Substitutions in a nanobody against 6-carboxy-5,6,7,8-tetrahydropterin synthase

The surface that this nanobody covers on bacterial 6-carboxy-5,6,7,8-tetrahydropterin synthase is made of strands and neighbouring loops, with a mix of charged, polar and nonpolar side chains. Nothing here is measured: the structures are predicted, and each substitution's effect is inferred from the computed interface.

Target sequence: MFYVTKEFTFDAAHKLLSYHGKCENLHGHTYKLRVTVYGKPDDEGMVIDFIELKKMVKNNVLNKLDHSYINEFIEQPSAENISKWIYDRLKPVIDNDRRELHEITLWETPTSFVCYKGENK

Starting nanobody: EVQLVESGGRLVRTGGSLRLSCAASGFTSSRILVGWFRQAPGKEREVVAAIFTNGGFTWHADFVKGRFTISRDNAKNTVYLQMNSLKPEDTAVYYCAAKDMSSRSGGFDYWGQGTQVTVSS

Modelled complex:
Amino acid sequence: MFYVTKEFTFDAAHKLLSYHGKCENLHGHTYKLRVTVYGKPDDEGMVIDFIELKKMVKNNVLNKLDHSYINEFIEQPSAENISKWIYDRLKPVIDNDRRELHEITLWETPTSFVCYKGENK
Amino acid sequence: EVQLVESGGRLVRTGGSLRLSCAASGFTSSRILVGWFRQAPGKEREVVAAIFTNGGFTWHADFVKGRFTISRDNAKNTVYLQMNSLKPEDTAVYYCAAKDMSSRSGGFDYWGQGTQVTVSS
Repeated sequence: MFYVTKEFTFDAAHKLLSYHGKCENLHGHTYKLRVTVYGKPDDEGMVIDFIELKKMVKNNVLNKLDHSYINEFIEQPSAENISKWIYDRLKPVIDNDRRELHEITLWETPTSFVCYKGENK
Repeated sequence: EVQLVESGGRLVRTGGSLRLSCAASGFTSSRILVGWFRQAPGKEREVVAAIFTNGGFTWHADFVKGRFTISRDNAKNTVYLQMNSLKPEDTAVYYCAAKDMSSRSGGFDYWGQGTQVTVSS
């Protein structure tokens, strides 16, 4: 069994609703996204083809998140909520009888990140 | 040196229209988030609209949706704010601001001097 990973970046803007009752100003970040898949190699020796993983992430996540205002589809776009949103969109397209989505890691800054492994982990 | 210069602010009557311009120079990156902000006397500065210069994203605050439109002309390095159906409550100094998406801060790094918009009854 192997853990296979690929990293991505995207630029997005958001506002976090203030804990003091006022809306914070618009922020922009370059996020880093790490996608980790766990599973068995196929007959070509791969858990997942990195080109296919790239297409899955672009088509299901990055086409929506990159160059976006995240609040349009995630009301409170904390790193935790964004990571869960990404996980939930990728899980059904990645998982099969040989492999599963293991973990999403999302950096909001180079030193601040969230790990999400799904609700039952 | 990065510079942002706003122009086009003036006195207009309620229901009138105005176009603001933000001329940008000195950026070394094409990955820039540009925003229009406004500040009325005695109030906090608030974001009005934003655009990525390297993408198709535009965003408008709810209080201006349907009335204001942000746009860009990359050949001229200029971002516009078209303001229609102006109301007295739109009276403010309007600021152009920019964030280089390579910056680690979440906020906008560069600010213009502002242009005054006054909407009379």

Residues are numbered sequentially along each chain, without an antibody numbering scheme. The target's strands supply D11, A12, A13, H27 through T30, and T109, while its loops supply K15, L26, H67, S68, Y69, P110 and T111. The nanobody meets them mainly through its binding loops, CDR1, CDR2 and CDR3. Each candidate is built on and compared with the current lead, initially the starting nanobody.

Candidate 1. Problem: What does G106Y do in the binder's CDR3? Solution: It ranks worse and is set aside. The glycine's backbone hydrogen-bonds to the backbone of target G28, whereas the tyrosine variant cannot be placed reliably. Such a close approach between main chains may leave too little room for an aromatic ring.

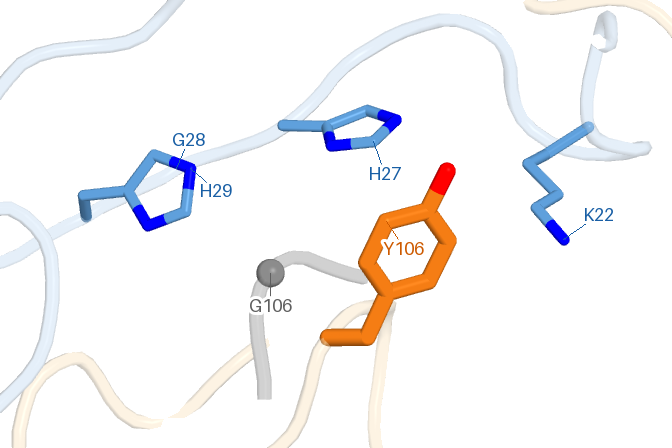
G106Y near target K22, H27, G28 and H29, with the old side chain in gray, the new one in orange and target residues in blue. These views use one predicted model apiece and draw its polar contacts as dashes; some don't hold up in repeat predictions, and the text doesn't count them.

Candidate 2. Problem: How does the binder fare with F52R in CDR2 and G106D in CDR3? Solution: The pair brings a large predicted loss. In the current lead, F52 rests against target D11, A12 and H67, and G106 bonds to target G28; the variant has no dependable placement. Burying new charges could be costly, but neither substitution can be blamed individually.

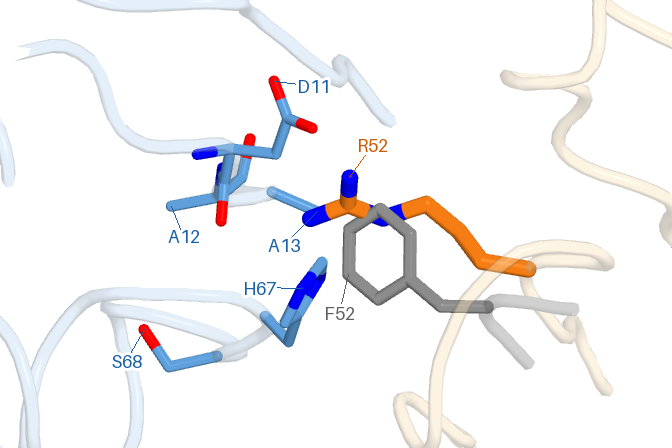
F52R beside target D11, A12, A13, H67 and S68.

Candidate 3. Problem: What follows from F52S alone in the binder? Solution: It is strongly disfavored by the calculation. The ring that covers target D11, A12 and H67 gives way to a small hydroxyl side chain, and the binding geometry becomes uncertain. Serine probably offers too little nonpolar surface for this patch.

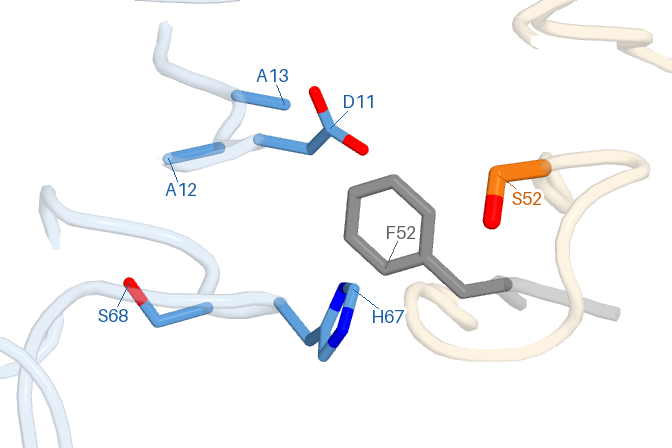
F52S with target D11, A12, A13, H67 and S68.

Candidate 4. Problem: What about F52T at the same binder position? Solution: This candidate ranks far worse. Threonine has a methyl group that serine lacks, yet no trustworthy contacts replace those of phenylalanine. Its short, branched side chain may be unable to span target D11, A12 and H67.

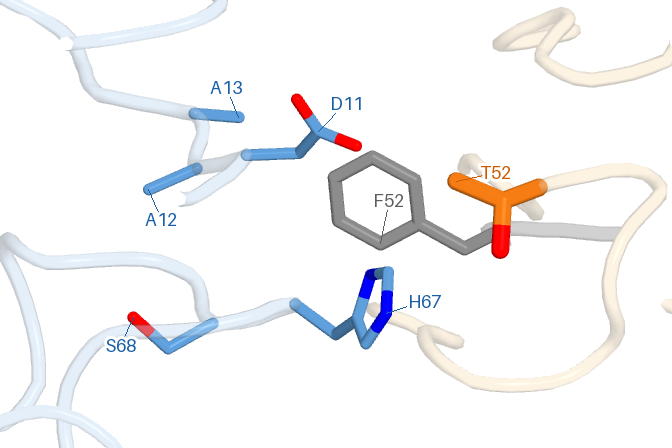
F52T among target D11, A12, A13, H67 and S68.

Candidate 5. Problem: What happens when the binder's CDR3 takes both G106S and F108S? Solution: The modelled interface deteriorates sharply. Beforehand, G106 bonds to target G28 and F108 lies against target L26; afterwards, the arrangement is unclear. Taking an aromatic partner away from leucine is a plausible cost, although the two substitutions are not tested separately.

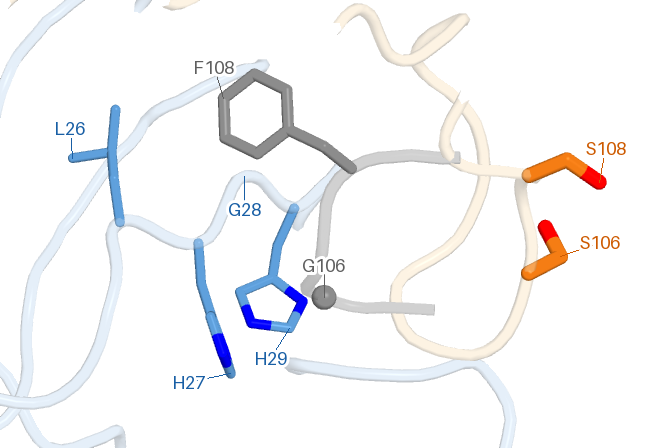
G106S and F108S, overlaid on the earlier design's pose, with target L26, H27, G28 and H29.

Candidate 6. Problem: How does A50S in the binder's CDR2 compare? Solution: It ranks about the same and is not carried forward. Alanine and serine both only graze target L26, so the added hydroxyl seems to find no useful partner. Binder F52 picks up contact with target A13, without an evident benefit.

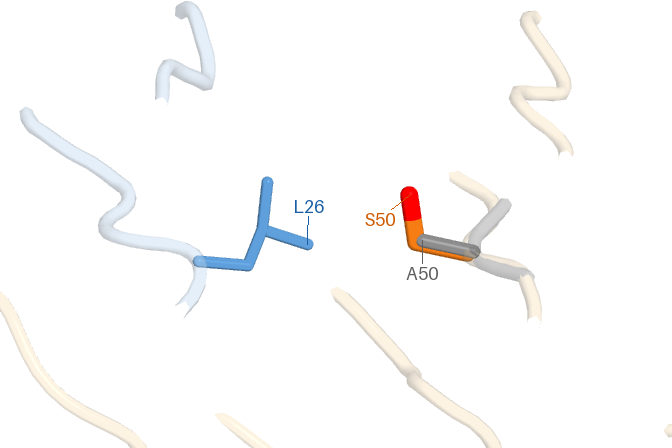
A50S next to target L26.

Candidate 7. Problem: What is the effect of L33Y in the binder's CDR1? Solution: The variant is predicted to bind much more weakly. Leucine makes only glancing contact with target A13, L26 and G28, and the tyrosine's position is unresolved. Those light contacts do not explain so large an effect; leucine may help shape the binder's own loops.

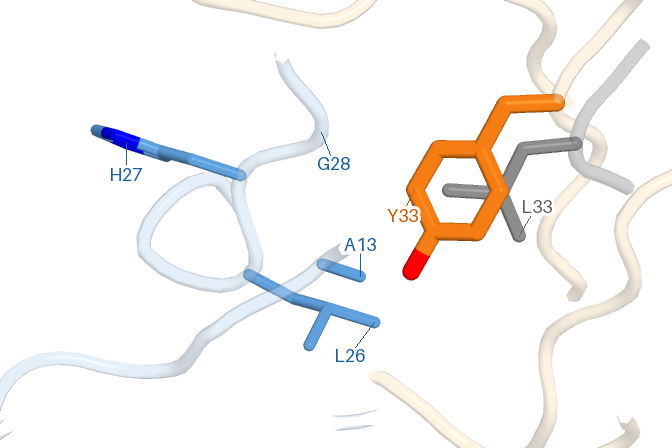
L33Y near target A13, L26, H27 and G28.

Candidate 8. Problem: Where does F52M in CDR2 leave the binder? Solution: It ranks far worse, so phenylalanine stays. The ring's packing against target D11, A12 and H67 has no reliably modelled replacement. Methionine is also hydrophobic, which suggests that a flexible nonpolar chain is not enough in this version of the binder.

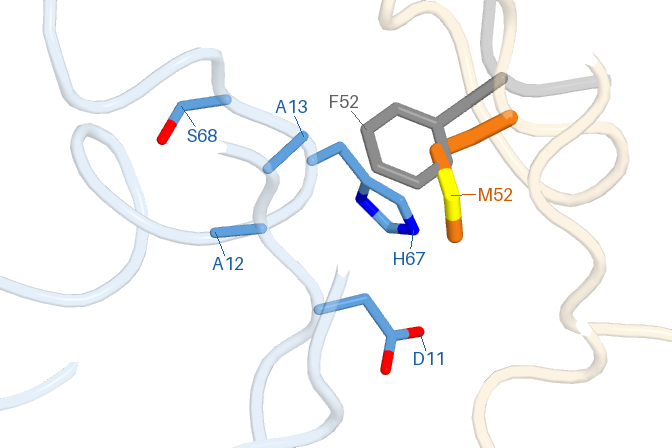
F52M alongside target D11, A12, A13, H67 and S68.

Candidate 9. Problem: What comes of N54R in the binder's CDR2? Solution: The result is a predicted loss. Asparagine both hydrogen-bonds to target H67 and nestles against it, while the arginine variant lacks a settled orientation. A long, positively charged side chain may overshoot a partner that a short amide reaches comfortably.

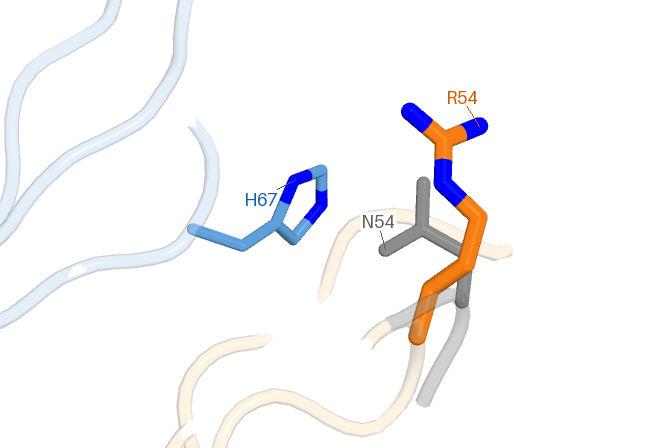
N54R beside target H67.

Candidate 10. Problem: How does the binder respond to F108W in CDR3? Solution: The modelled interface improves, and this becomes the current lead. Tryptophan keeps the packing against target L26 and adds a hydrogen bond to its backbone, which phenylalanine, lacking a ring NH, cannot donate. Binder W59 also comes against target L26, while binder G106 loses its bond to target G28. Fuller engagement of the leucine appears to outweigh that loss.

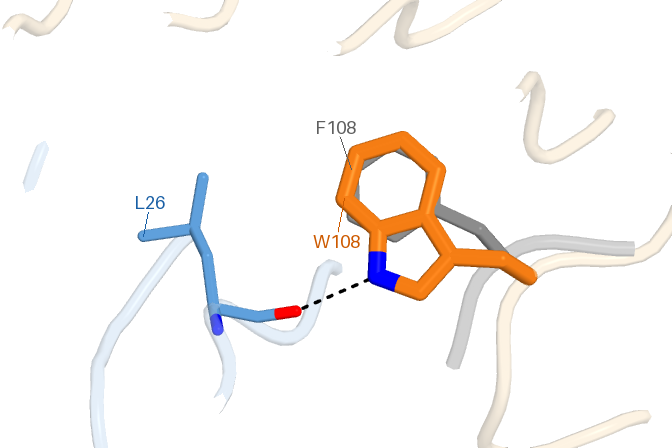
F108W with target L26.

Candidate 11. Problem: With W108 in the binder, what does F52T do? Solution: The calculation again disfavors it heavily. Phenylalanine still covers target D11, A12 and H67 in the current lead, and the threonine variant has no convincing placement. The new tryptophan evidently does not compensate for a short side chain here.

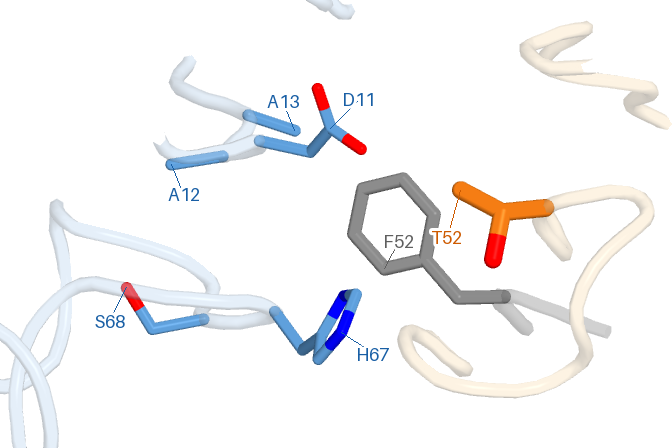
F52T near target D11, A12, A13, H67 and S68.

Candidate 12. Problem: What does R31H change in the binder's CDR1? Solution: It gives a predicted gain and joins W108 in the current lead. Arginine forms a salt bridge with target D11 and a hydrogen bond to target T30; histidine instead lies against D11 and hydrogen-bonds to it. Binder N54 gains a bond to target D11 while giving up its packing on target H67, and the backbone of binder G55 bonds to that histidine. The backbone bond from binder M101 to target T30 now runs between the two main chains. This rearranged network seems to be worth more than the salt bridge.

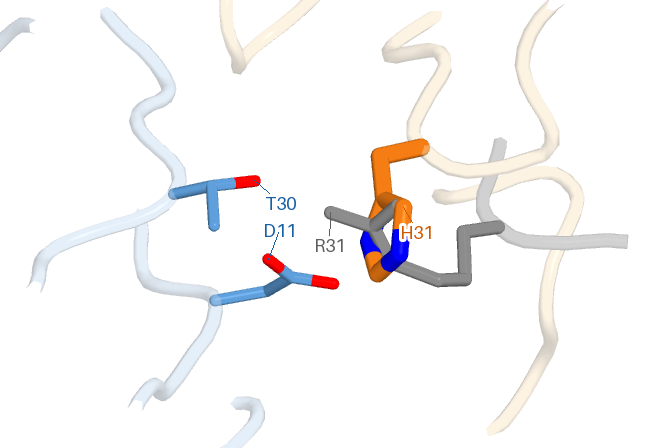
R31H beside target D11 and T30.

Candidate 13. Problem: How do the binder substitutions F52M in CDR2 and R104S in CDR3 fare together? Solution: The candidate is predicted to bind more tightly, and both enter the current lead. Methionine retains phenylalanine's packing against target D11, A12 and H67, though not A13. Arginine at this stage leans on target T111, whereas serine merely brushes T109, P110 and T111. A backbone hydrogen bond to target H67 passes from binder G55 to binder N54. Since F52M alone ranks far worse in candidate 8, its effect apparently depends on context, whether R104S, the earlier substitutions or both. Neither member of the pair can take the credit alone.

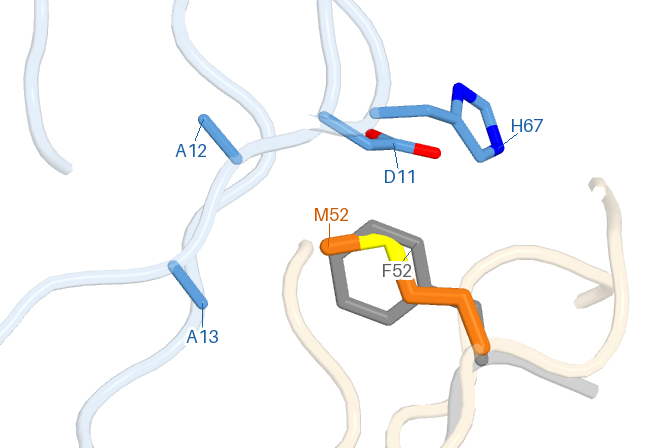
F52M with target D11, A12, A13 and H67.

Candidate 14. Problem: What happens with L33T in the binder's CDR1? Solution: A large predicted loss follows. Leucine now lightly touches target L26, H27 and G28, and the threonine variant cannot be positioned with confidence. With both a larger and a smaller replacement disfavored, leucine's particular shape or nonpolar character may be what matters.

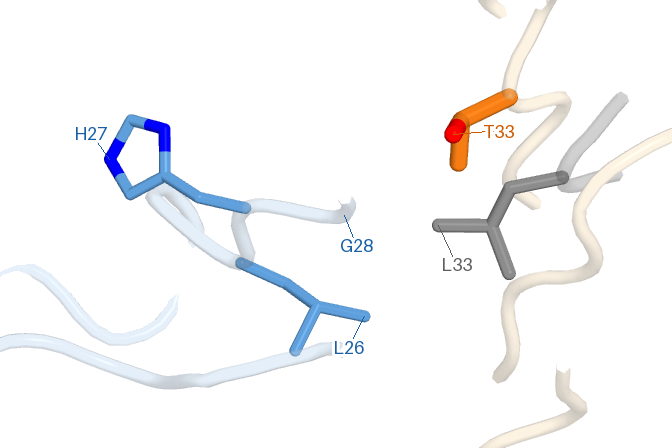
L33T alongside target L26, H27 and G28.

Candidate 15. Problem: How does G56A in the binder's CDR2 rank? Solution: It ranks far worse. Glycine skims target H67, alanine makes no consistent target contact, and binder N54 loses its backbone bond to that histidine. Glycine permits backbone angles that are difficult for other residues, so even a methyl group may reshape this loop.

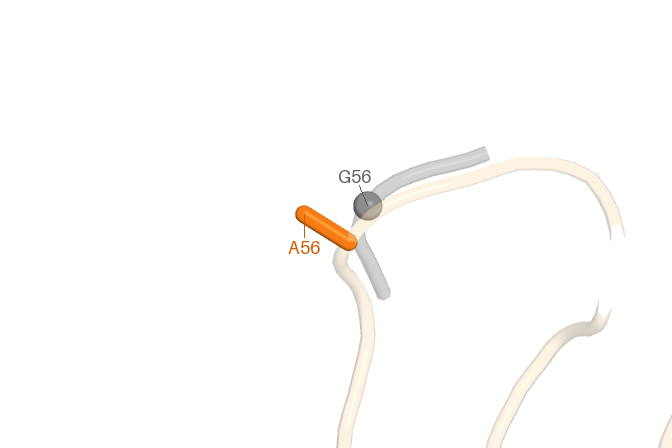
G56A, with no target residue close enough to be drawn.

Candidate 16. Problem: What results from F57P in the binder's CDR2? Solution: The modelled interface deteriorates. Phenylalanine spreads across target A13, H67, S68 and Y69, whereas proline offers only a backbone hydrogen bond to Y69. Binder M52 gains packing with target Y69, and binder N54 with target H67, but these apparently cannot replace the broad aromatic face.

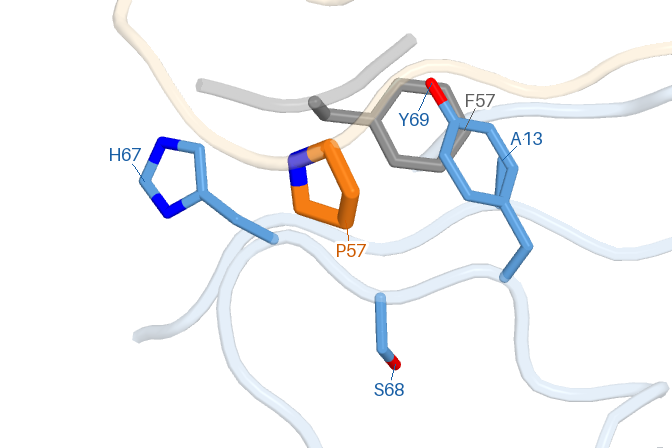
F57P among target A13, H67, S68 and Y69.

Candidate 17. Problem: What is the effect of G106A in the binder's CDR3? Solution: The ranking is essentially unchanged, and glycine is kept. Both residues hydrogen-bond to target H27 through their backbone, an interaction that needs no particular side chain. A methyl group seems to fit here without adding anything.

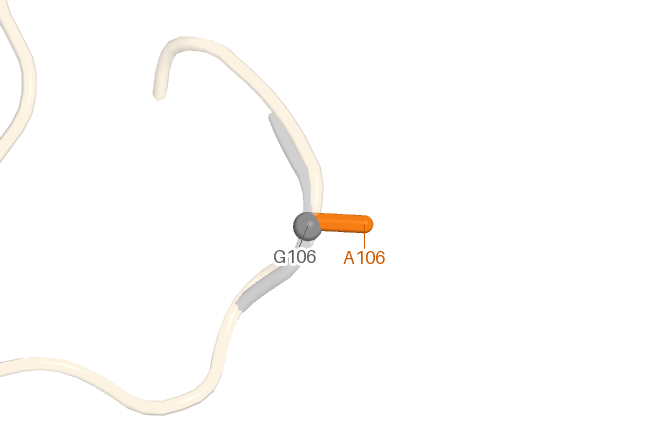
G106A, with no target residue within drawing distance.

Candidate 18. Problem: How does the binder fare with G55N in CDR2? Solution: It is predicted to bind far more weakly. Glycine has only marginal contact with target H67, and the asparagine variant's placement is uncertain. The contacts leave this unexplained, though the loop may need glycine's small size or flexibility.

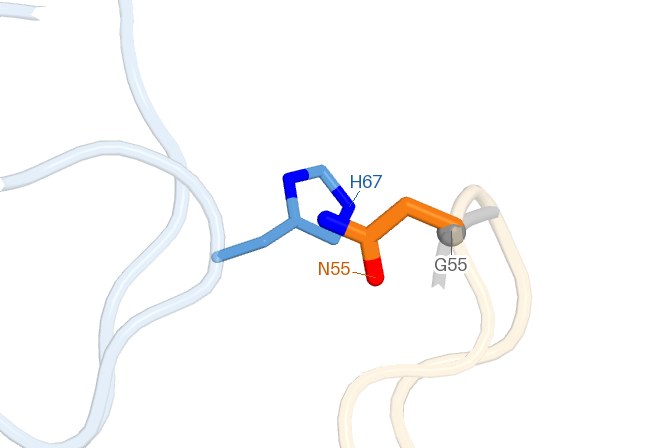
G55N, overlaid on the earlier design's pose, near target H67.

The best design overall is candidate 13, which carries R31H, F52M, R104S and F108W. It ranks far better than the starting nanobody, and its interface is predicted with moderate confidence.

Final nanobody: EVQLVESGGRLVRTGGSLRLSCAASGFTSSHILVGWFRQAPGKEREVVAAIMTNGGFTWHADFVKGRFTISRDNAKNTVYLQMNSLKPEDTAVYYCAAKDMSSSSGGWDYWGQGTQVTVSS

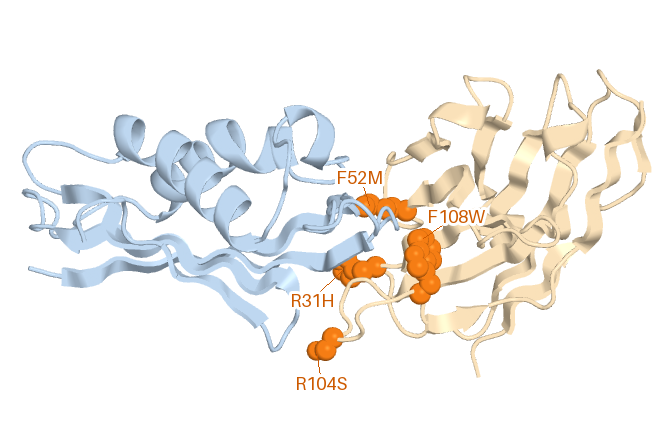
The whole final complex, with the target in pale blue, the binder in pale orange and side chains that differ from the start as orange spheres.

What does this target want from a binder? Around target D11 and H67, the predictions favor compact hydrogen-bonding side chains: histidine at binder position 31 and asparagine at 54, each preferred to arginine. Binder position 52 calls for a sizeable nonpolar side chain, with methionine favored only in the combination that includes H31, S104 and W108. Aromatic residues cover the target's loops: binder F57 lies across target H67, S68 and Y69, and binder W108 both packs against target L26 and bonds to its backbone. Binder W59, against target K15, L26 and Y69, and binder M101, against target D11 and G28 through T30, also carry the modelled interface, although neither is varied.

The predictions also favor keeping binder L33, G55 and G56 despite their sparse contacts, along with glycine or alanine at 106. On the binder, they argue against short polar side chains at 52, proline at 57, a bulky ring at 106, and treating a residue as free to change just because it hardly meets the target.